# Designing a nanobody against a Weeksellaceae thiol-disulfide isomerase/thioredoxin

The target was a thiol-disulfide isomerase/thioredoxin from Weeksellaceae, and the binder was a nanobody. The chosen site posed a mixed chemical problem. Tryptophans, isoleucines, a leucine and phenylalanines offered greasy surface, but much of it lay in loops, among glycines, polar backbone and a few acidic side chains. A binder had to cover the first without stranding the second. Structures and binding outcomes alike were computed, not measured, so every effect described here is a prediction.

Both chains are numbered sequentially from their first residue, not by an antibody scheme.

Target sequence: MKKIILGVAVLVFAISCKKENKTIDATPELVENTAPEIENSTESNNLPEFSTEKMADYLADKKNDTLYVTNFFATWCGPCMQEIPHFIAKKKELKDQPVKFTFVSIDEKKDWGTKVVDFAAKNDLAKNIVLLDGQNLDEAFFKNNFQTWDGSGIPFTIIKKGNKREEIFGFTSEETLNQRINILQK

Starting binder: EVQLVESGGGLVQPGGSLRLSCTTSTSVLSLSTVGWYRQAPGKQRELVASIRFYGRKTYADSMKGRFTISRDNARNTVFLEMNNLTTEDTAVYYCNARLLTRSGTLVDYWGQGTQVTVSS

Modelled complex:
């Protein structure tokens, strides 16, 4: 898959997320450790914004047993809206295990305080959503943080534990989400 | 299927300006990339500028500074503002959109093109 070059270059956009990679690591600790609590404090109507550097640090590995599920979405993205209930259900199922779910909104800034905040409230995700300004993303960000994703579309999901990872382009069925989490939890 | 309709081409004097429009049949935000290509007589089609769904803009090196891509999300329209035109900018300008399918494959859609002619 990661070697299926031409079709894979297209599919690397696409589904195929079988790939060898370096990516590593995202960490809630980095968010909590490097950001003043002001951004992560109890402002229920304000979601934290990550710089691209903070996002990269969040995606980098930590040496712990936590499984990190990071989903990149936007409120206007139909397939994103169809798959997020699968992630919410899985988050509820795994609530007592060392698993962290993070949903990264790439909505435009003008929608952060309205559409994204409303989405977060409706789905009880206010503590799981971070905001990322897509205008600051570039080829280096994608190349440095993902094996198979160059930012050609959403949804995109990366699941990491230690130095292992699974990347999923496009819509993620409940079955696929379960399988990829299971692979990494073994 | 995504349909793309270009407008705004025409005849202009050297040093002049034109604004091209591309209206998309689907939400411009649901398309991975919308952009402009051009093809001059006897040459290959080349990228002019594009905008990704997350807002990042890319310009071919020769266009940077003279051409500006922008979008109006409410009208599902992407614009190319072209300034300081020279005869070397004479070409058919095509709107292109890329859509990420559910299977994860990118599919290209093209408009019919709009002629830009820079001549005294």
């Amino acid at each position: 898959m990661k070697k299926i070059i031409l079709g894979v270059a297209v599919l690397v956009f696409a589904i195929s997320c079988k790939k060898e990679n370096k990516t590593i690591d995202a960490t809630p600790e980095l968010v909590e450790n490097t950001a003043p609590e002001i951004e992560n404090s109890t402002e229920s109507n304000n979601l934290p914004e990550f710089s691209t550097e903070k996002m990269a640090d969040y995606l980098a590995d930590k040496k712990n047993d936590t499984l990190y599920v990071t989903n990149f979405f936007a409120t206007w993205c139909g397939p994103c809206m169809q798959e997020i209930p699968h992630f919410i259900a899985k988050k509820k199922e795994l609530k007592d295990q060392p698993v962290k779910f993070t949903f990264v909104s790439i909505d435009e800034k003008k929608d952060w305080g309205t559409k994204v905040v409303d989405f977060a409230a409706k789905n009880d995700l206010a503590k799981n959503i971070v905001l990322l300004d897509g205008q600051n993303l570039d080829e280096a960000f994608f190349k440095n943080n993902f094996q198979t994703w160059d930012g050609s579309g959403i949804p995109f999901t990366i699941i990491k534990k230690g130095n292992k990872r699974e990347e999923i382009f496009g819509f993620t069925s409940e079955e696929t989400l379960n399988q990829r989490i299971n692979i990494l939890q073994k | 299927e995504v349909q793309l309709v270009e407008s705004g081409g025409g005849l202009v004097q050297p040093g002049g300006s034109l604004r091209l429009s591309c209206t998309t049949s689907t939400s411009v935000l649901s398309l991975s990339t919308v952009g402009w290509y051009r093809q001059a007589p006897g040459k290959q089609r080349e990228l002019v500028a594009s905008i990704r769904f997350y807002g990042r803009k890319t310009y071919a090196d020769s266009m940077k500074g003279r051409f500006t891509i922008s979008r109006d999300n409410a009208r599902n329209t992407v614009f190319l503002e072209m300034n300081n035109l020279t005869t070397e900018d004479t070409a058919v300008y095509y709107c292109n959109a890329r859509l990420l399918t559910r299977s994860g494959t990118l599919v290209d859609y093209w408009g019919q093109g709009t002629q830009v002619t820079v001549s005294s």

In the starting model, the binder's Phe53 (CDR2) covered the target's Trp76, Ile106, Ser152, Gly153 and Ile154. Beside it, Tyr54 packed against Gly134, Leu137, Phe142 and Gly151, and the side chain of Arg56 hydrogen-bonded to the backbone of Leu137. From CDR1, Leu29 lay on Trp76, while Ser32 packed on Ser152 and hydrogen-bonded to its backbone. Leu106 (CDR3) also touched Ser152, and framework Asn73 hydrogen-bonded to Glu108.

## 1. p.Leu29Arg

The p.Leu29Arg variant was predicted to bind the target about as well as the baseline, which stayed unchanged. Leu29, in CDR1, had rested on the target's Trp76. Arg29 kept that contact and formed a salt bridge with Asp111, but its positive charge also came near Lys110 and Lys115. The attraction and repulsion may have roughly cancelled.

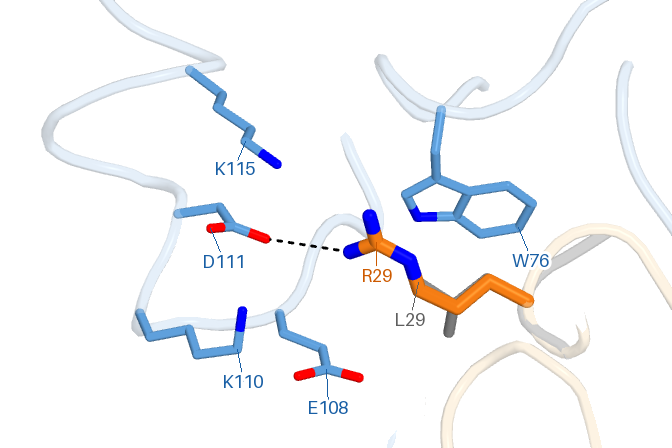
The p.Leu29Arg mutation is shown with the target's Trp76, Glu108, Lys110, Asp111 and Lys115; the old side chain is gray, the new one orange and the target's residues blue. Dashes in these pictures mark polar contacts in a single prediction; the discussion ignores those that don't recur across predictions.

## 2. p.Ser32His

The sequence containing p.Ser32His was predicted to bind the target more loosely, so the baseline stood. Ser32, in CDR1, had packed on the target's Ser152 and hydrogen-bonded to its backbone. The model could not place His32 with confidence. The larger imidazole ring may not have fitted where a small hydroxyl side chain had.

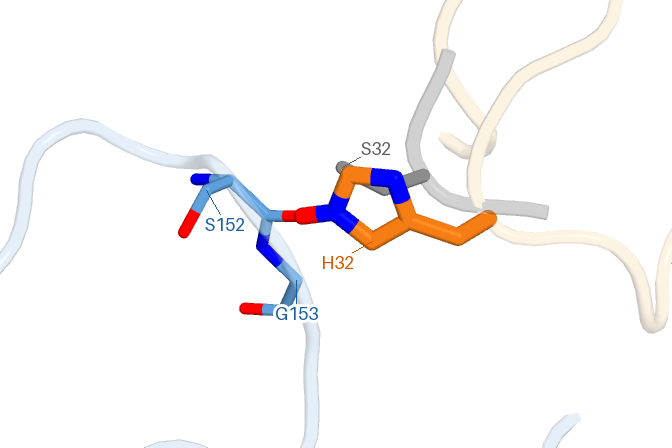
The p.Ser32His mutation is shown beside the target's Ser152 and Gly153.

## 3. p.Phe53Tyr, p.Arg56Phe and p.Leu100Pro

Scored p.Phe53Tyr with p.Arg56Phe (both CDR2) and p.Leu100Pro (CDR3). Predicted verdict: a large gain, and all three mutations entered the baseline. Tyr53 kept every contact of Phe53, added packing on the target's Gly151, and hydrogen-bonded through its side chain to the backbone of Gly151 and Gly153. Phe56 gave up the hydrogen bond to Leu137 but packed on Leu137 and Asp138. Residue 100 exchanged a slight contact with Gly153 for slight ones with Ser152 and Phe169. The binder's pose also shifted. Tyrosine's added hydroxyl may have helped by satisfying polar backbone, though this variant alone could not separate the three contributions.

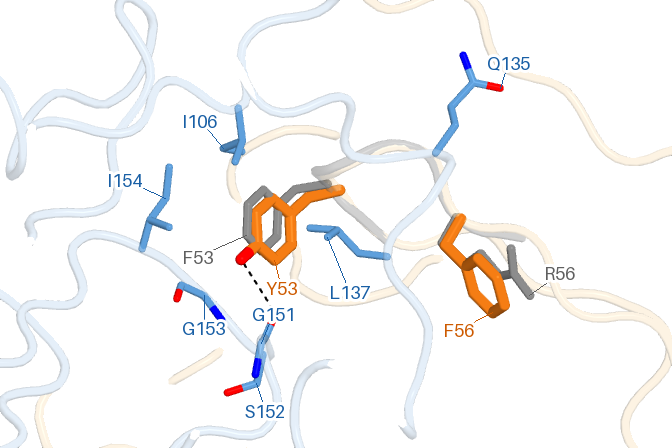
The p.Phe53Tyr and p.Arg56Phe mutations are shown with the target's Ile106, Gln135, Leu137, Gly151, Ser152, Gly153 and Ile154.

## 4. p.Tyr53Phe, p.Gly55Pro and p.Leu106Lys

In silico, the affinity of the variant carrying p.Tyr53Phe, p.Gly55Pro and p.Leu106Lys declined greatly relative to the baseline, which was kept. Tyr53 had held the loop of target residues 151 to 154, Gly55 (CDR2) had lightly touched Gln135, and Leu106 (CDR3) had packed on Ser152. None of the replacements had a reliable predicted position. Losing the Tyr53 hydroxyl may have contributed, but three changes came together.

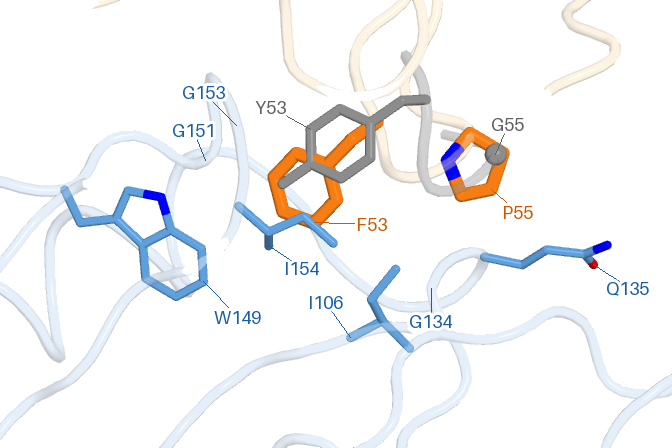
The p.Tyr53Phe and p.Gly55Pro mutations are shown with the target's Ile106, Gly134, Gln135, Trp149, Gly151, Gly153 and Ile154.

## 5. p.Tyr53Phe

With p.Tyr53Phe alone in place, the binder was predicted to underperform the baseline by a wide margin, and the mutation was dropped. The two side chains differ only by a hydroxyl, the group that let Tyr53 hydrogen-bond to the backbone of the target's Gly151 and Gly153. Without it, the model no longer gave a trustworthy placement. The likely inference is that, in this baseline, the hydroxyl mattered more than the ring alone.

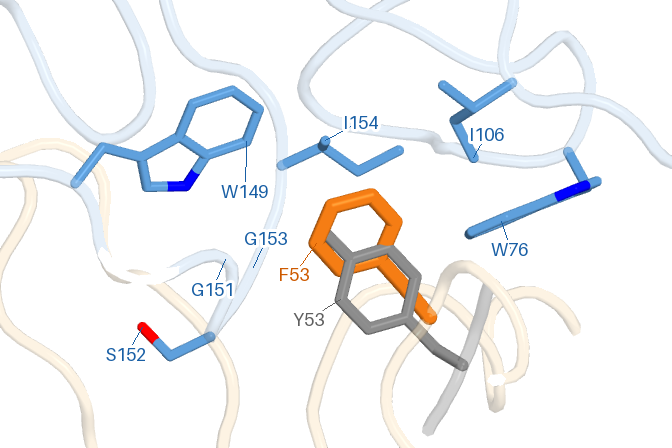
The p.Tyr53Phe mutation is shown with the target's Trp76, Ile106, Trp149, Gly151, Ser152, Gly153 and Ile154.

## 6. p.Phe56Arg

The p.Phe56Arg variant was predicted to bind the target about as well as the baseline, which kept Phe56. This CDR2 mutation restored the starting residue. Phe56 had packed on the target's Leu137 and Asp138; Arg56 instead hydrogen-bonded to the backbone of Leu137. Greasy packing and a polar contact seem to have been roughly interchangeable here, which suggests that p.Arg56Phe was not the main source of the earlier large gain.

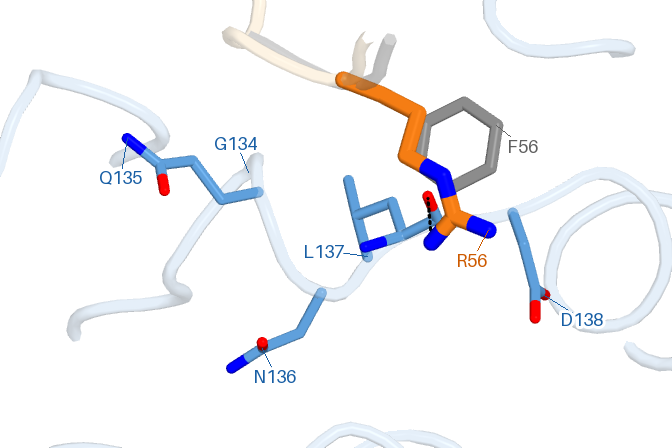
The p.Phe56Arg mutation is shown with the target's Gly134, Gln135, Asn136, Leu137 and Asp138.

## 7. p.Leu29Arg and p.Arg52Lys

The sequence containing p.Leu29Arg and p.Arg52Lys was predicted to bind the target more tightly, and both mutations joined the baseline. Arg29 packed on the target's Trp76, as Leu29 had. In CDR2, Arg52 had brushed Asp150, Gly151 and Ser152, whereas Lys52 made no steady contact. These contacts do not explain the gain, and neither mutation can be credited alone.

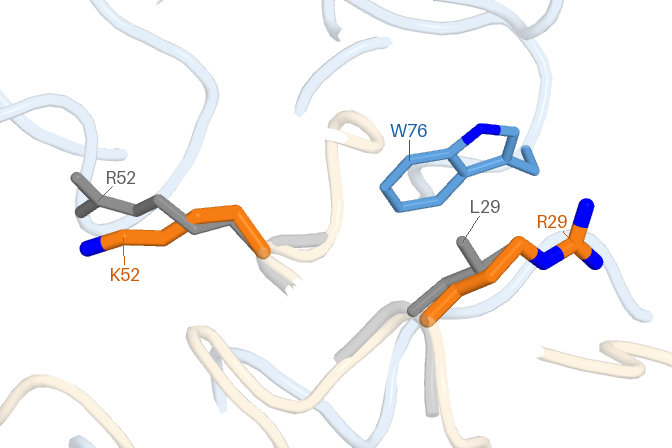
The p.Leu29Arg and p.Arg52Lys mutations are shown near the target's Trp76, with the old binder laid onto the new pose.

## 8. p.Ser32Tyr, p.Tyr54Leu and p.Gly55Asn

Scored p.Ser32Tyr, p.Tyr54Leu and p.Gly55Asn. Predicted verdict: a large loss, with the baseline retained. Ser32 had hydrogen-bonded to the backbone of the target's Ser152. Tyr54 had packed on Gly134, Leu137 and Phe142 and paired backbone to backbone with Gln135, while Gly55 lightly touched Gly134 and Gln135. The model was unsure of all three replacements. Loss of the aromatic ring at position 54 is one possible cause among several.

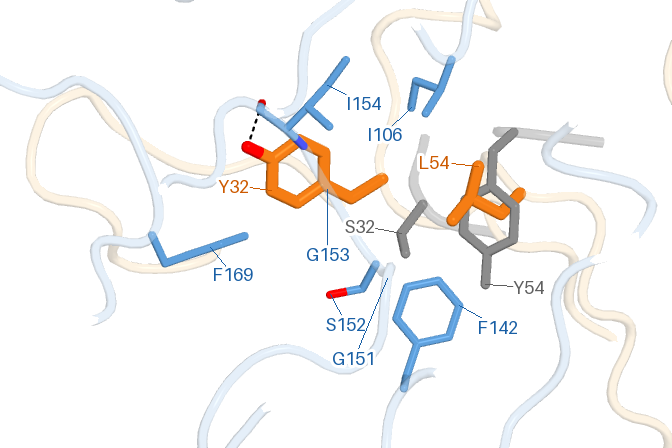
The p.Tyr54Leu and p.Ser32Tyr mutations are shown with the target's Ile106, Phe142, Gly151, Ser152, Gly153, Ile154 and Phe169.

## 9. p.Ser32Arg, p.Phe56Tyr and p.Tyr109Thr

In silico, the affinity of the variant with p.Ser32Arg, p.Phe56Tyr and p.Tyr109Thr declined relative to the baseline, which remained in place. Arg32 still packed on the target's Ser152 but replaced the hydrogen bond to its backbone with a salt bridge to Asp150. Tyr56 kept the packing of Phe56 on Gln135, Leu137 and Asp138. Residue 109, in CDR3, had no steady contact before or after. The pose moved, and Tyr53 lost its packing on Ile154. That lost greasy contact may have contributed.

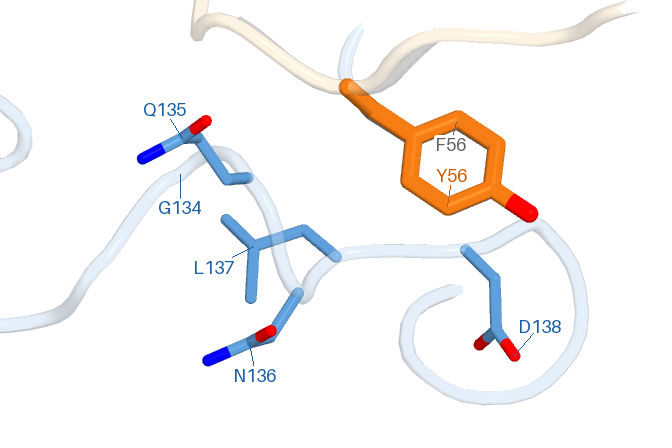
The p.Phe56Tyr mutation is shown with the target's Gly134, Gln135, Asn136, Leu137 and Asp138.

## 10. p.Thr26Ile, p.Gly55Thr and p.Arg102Leu

With p.Thr26Ile, p.Gly55Thr and p.Arg102Leu in place, the binder was predicted to fall far short of the baseline, and none was kept. Thr26 (CDR1) and Arg102 (CDR3) had made no steady target contact; Gly55 had only grazed Gly134 and Gln135. The new side chains could not be placed confidently. Added bulk at position 55 may have crowded the target, but the contacts do not settle the cause.

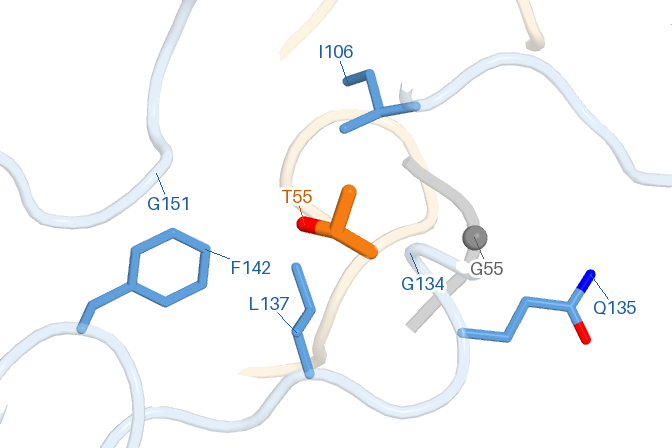
The p.Gly55Thr mutation is shown with the target's Ile106, Gly134, Gln135, Leu137, Phe142 and Gly151.

## 11. p.Ser30Asn, p.Tyr53Phe and p.Phe56Arg

The variant combining p.Ser30Asn, p.Tyr53Phe and p.Phe56Arg was predicted to bind the target much worse, leaving the baseline as it was. Ser30, in CDR1, had touched nothing steadily. Tyr53 had again bonded to the backbone of the target's Gly151 and Gly153, and Phe56 had packed on Gln135, Leu137 and Asp138. No replacement was placed reliably. The missing Tyr53 hydroxyl is the likeliest contributor, given the similar loss when it was removed alone.

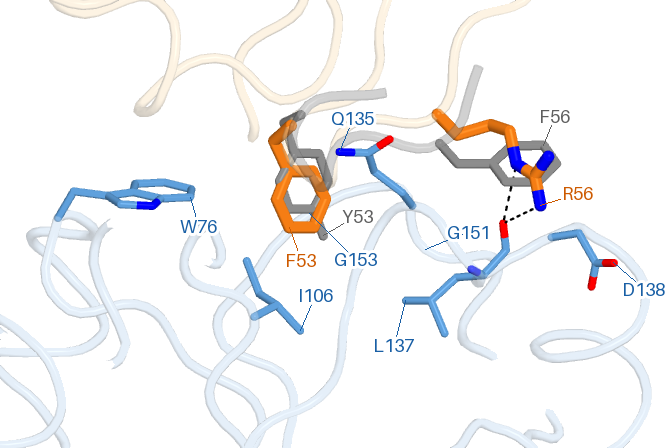
The p.Tyr53Phe and p.Phe56Arg mutations are shown with the target's Trp76, Ile106, Gln135, Leu137, Asp138, Gly151 and Gly153.

## 12. p.Thr26Tyr, p.Ser32Arg and p.Gly104Met

The sequence containing p.Thr26Tyr, p.Ser32Arg and p.Gly104Met was predicted to bind the target far more loosely, and the baseline held. Tyr26, like Thr26, made no steady contact. Arg32 exchanged Ser32's hydrogen bond for a salt bridge with the target's Asp150, while Met104, in CDR3, gained packing on Phe169. The pose shifted too. These apparent gains do not explain the loss; the missing hydrogen bond to Ser152 may be part of it.

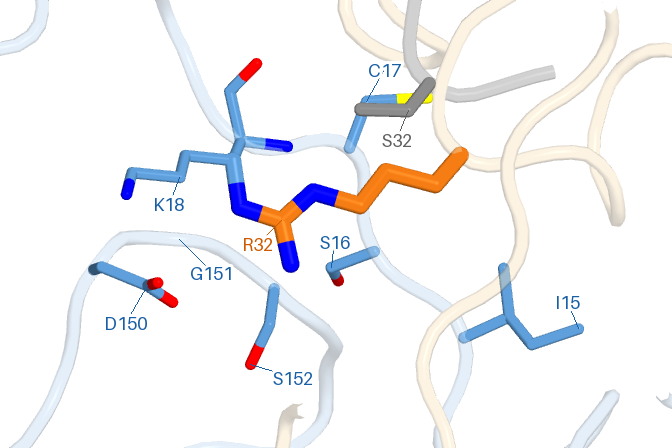
The p.Ser32Arg mutation is shown with the target's Ile15, Ser16, Cys17, Lys18, Asp150, Gly151 and Ser152.

## 13. p.Tyr54Asp, p.Gly55Leu and p.Phe56Pro

Scored p.Tyr54Asp, p.Gly55Leu and p.Phe56Pro. Predicted verdict: a large loss, so the baseline was unchanged. These neighbouring CDR2 mutations replaced Tyr54's packing on the target's Gly134, Leu137 and Phe142, Gly55's light touches, and Phe56's packing on Gln135, Leu137 and Asp138. None of the new residues had a dependable position. A charged aspartate would be expected to cover greasy Leu137 and Phe142 poorly, though the three effects cannot be separated.

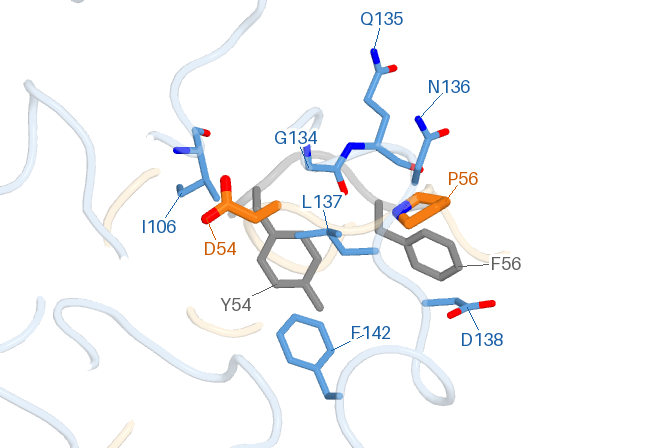
The p.Tyr54Asp and p.Phe56Pro mutations are shown with the target's Ile106, Gly134, Gln135, Asn136, Leu137, Asp138 and Phe142, the variant laid onto the earlier design's pose.

## 14. p.Thr33Ser

In silico, the p.Thr33Ser variant's affinity improved over the baseline, and Ser33 was carried forward. This CDR1 mutation removed one methyl group and kept the hydroxyl. Neither residue made a steady contact with the target, so the contacts do not explain the gain.

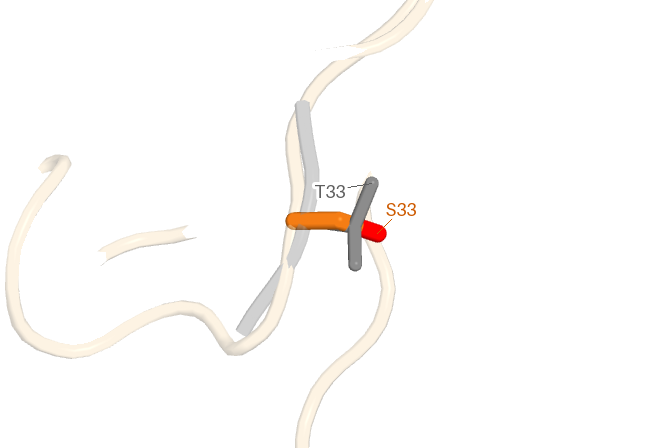
The p.Thr33Ser mutation is shown in the binder, with no target residue close enough to be drawn.

## 15. p.Arg29Thr, p.Ser32Asp and p.Leu106Val

With p.Arg29Thr, p.Ser32Asp and p.Leu106Val in place, the binder was predicted to underperform the baseline by a large margin, and all three were set aside. Thr29 still packed on the target's Trp76. Asp32 lost the hydrogen bond to Ser152 and only grazed that residue, and Val106 lost Leu106's light touch on it. The pose shifted, and Tyr54 no longer packed on Gly151. A negative charge at position 32, near the target's Asp150, may have been unfavorable.

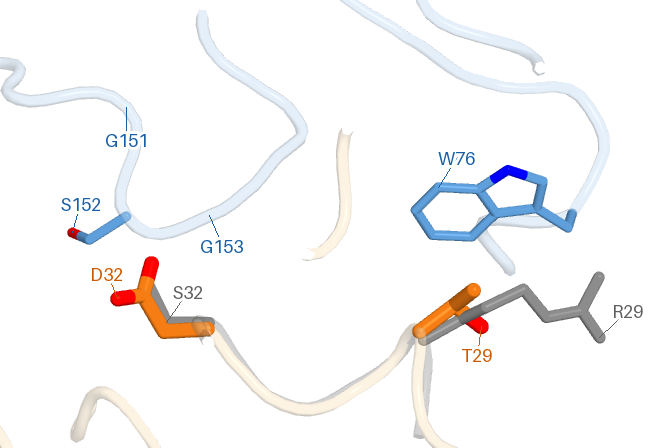
The p.Arg29Thr and p.Ser32Asp mutations are shown with the target's Trp76, Gly151, Ser152 and Gly153.

## The resulting design

The best design overall was the p.Thr33Ser variant. Relative to the start it carried p.Leu29Arg, p.Thr33Ser, p.Arg52Lys, p.Phe53Tyr, p.Arg56Phe and p.Leu100Pro. It was predicted to bind far better than the starting binder, through a confidently modelled interface.

Final binder: EVQLVESGGGLVQPGGSLRLSCTTSTSVRSLSSVGWYRQAPGKQRELVASIKYYGFKTYADSMKGRFTISRDNARNTVFLEMNNLTTEDTAVYYCNARLPTRSGTLVDYWGQGTQVTVSS

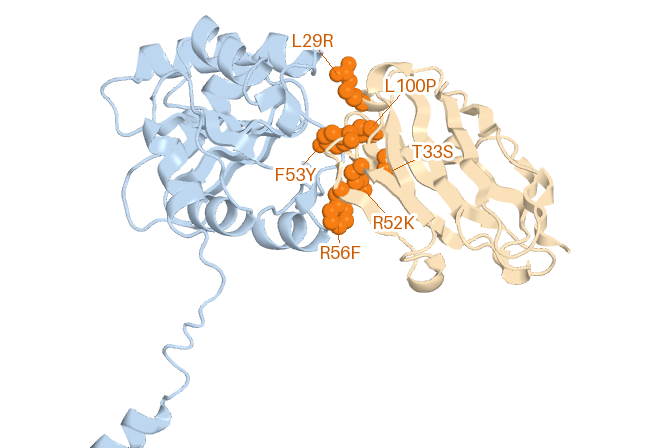
The whole final complex is shown with the target in pale blue, the binder in pale orange, and the side chains that differ from the start as orange spheres.

## What this target wants from a binder

The predictions favor a CDR2-centered interface. Position 53 is the clearest case: it wants tyrosine, whose ring covers Trp76, Ile106 and Ile154 while its hydroxyl side chain meets the backbone of Gly151 and Gly153. Phenylalanine there brought a large predicted loss, even as the only change.

Position 32 favors a small serine that hydrogen-bonds to the backbone of Ser152. Histidine alone was worse; tyrosine, arginine and aspartate also appeared only in losing variants, but alongside other mutations. Arginine's salt bridge to Asp150 did not rescue either variant that had it.

Tyr54 is worth keeping for its packing on Leu137 and Phe142, and Gly55 for its small size, though replacements at both were tested only in combination. Position 56 is more forgiving: phenylalanine and arginine were predicted to perform about equally, while tyrosine and proline remain unresolved. At position 29, leucine, arginine and threonine all packed on Trp76, so that contact alone does not rank them.

In the final model, Pro100 packs on Ser152 and Phe169, while framework Arg71 and Asn73 engage Glu108 through a salt bridge and a hydrogen bond. Those roles were never tested in isolation. Ser33 is favored for reasons the contacts do not show. Above all, the predictions advise against trading the polar contacts to the 151–153 loop for bulk or charge.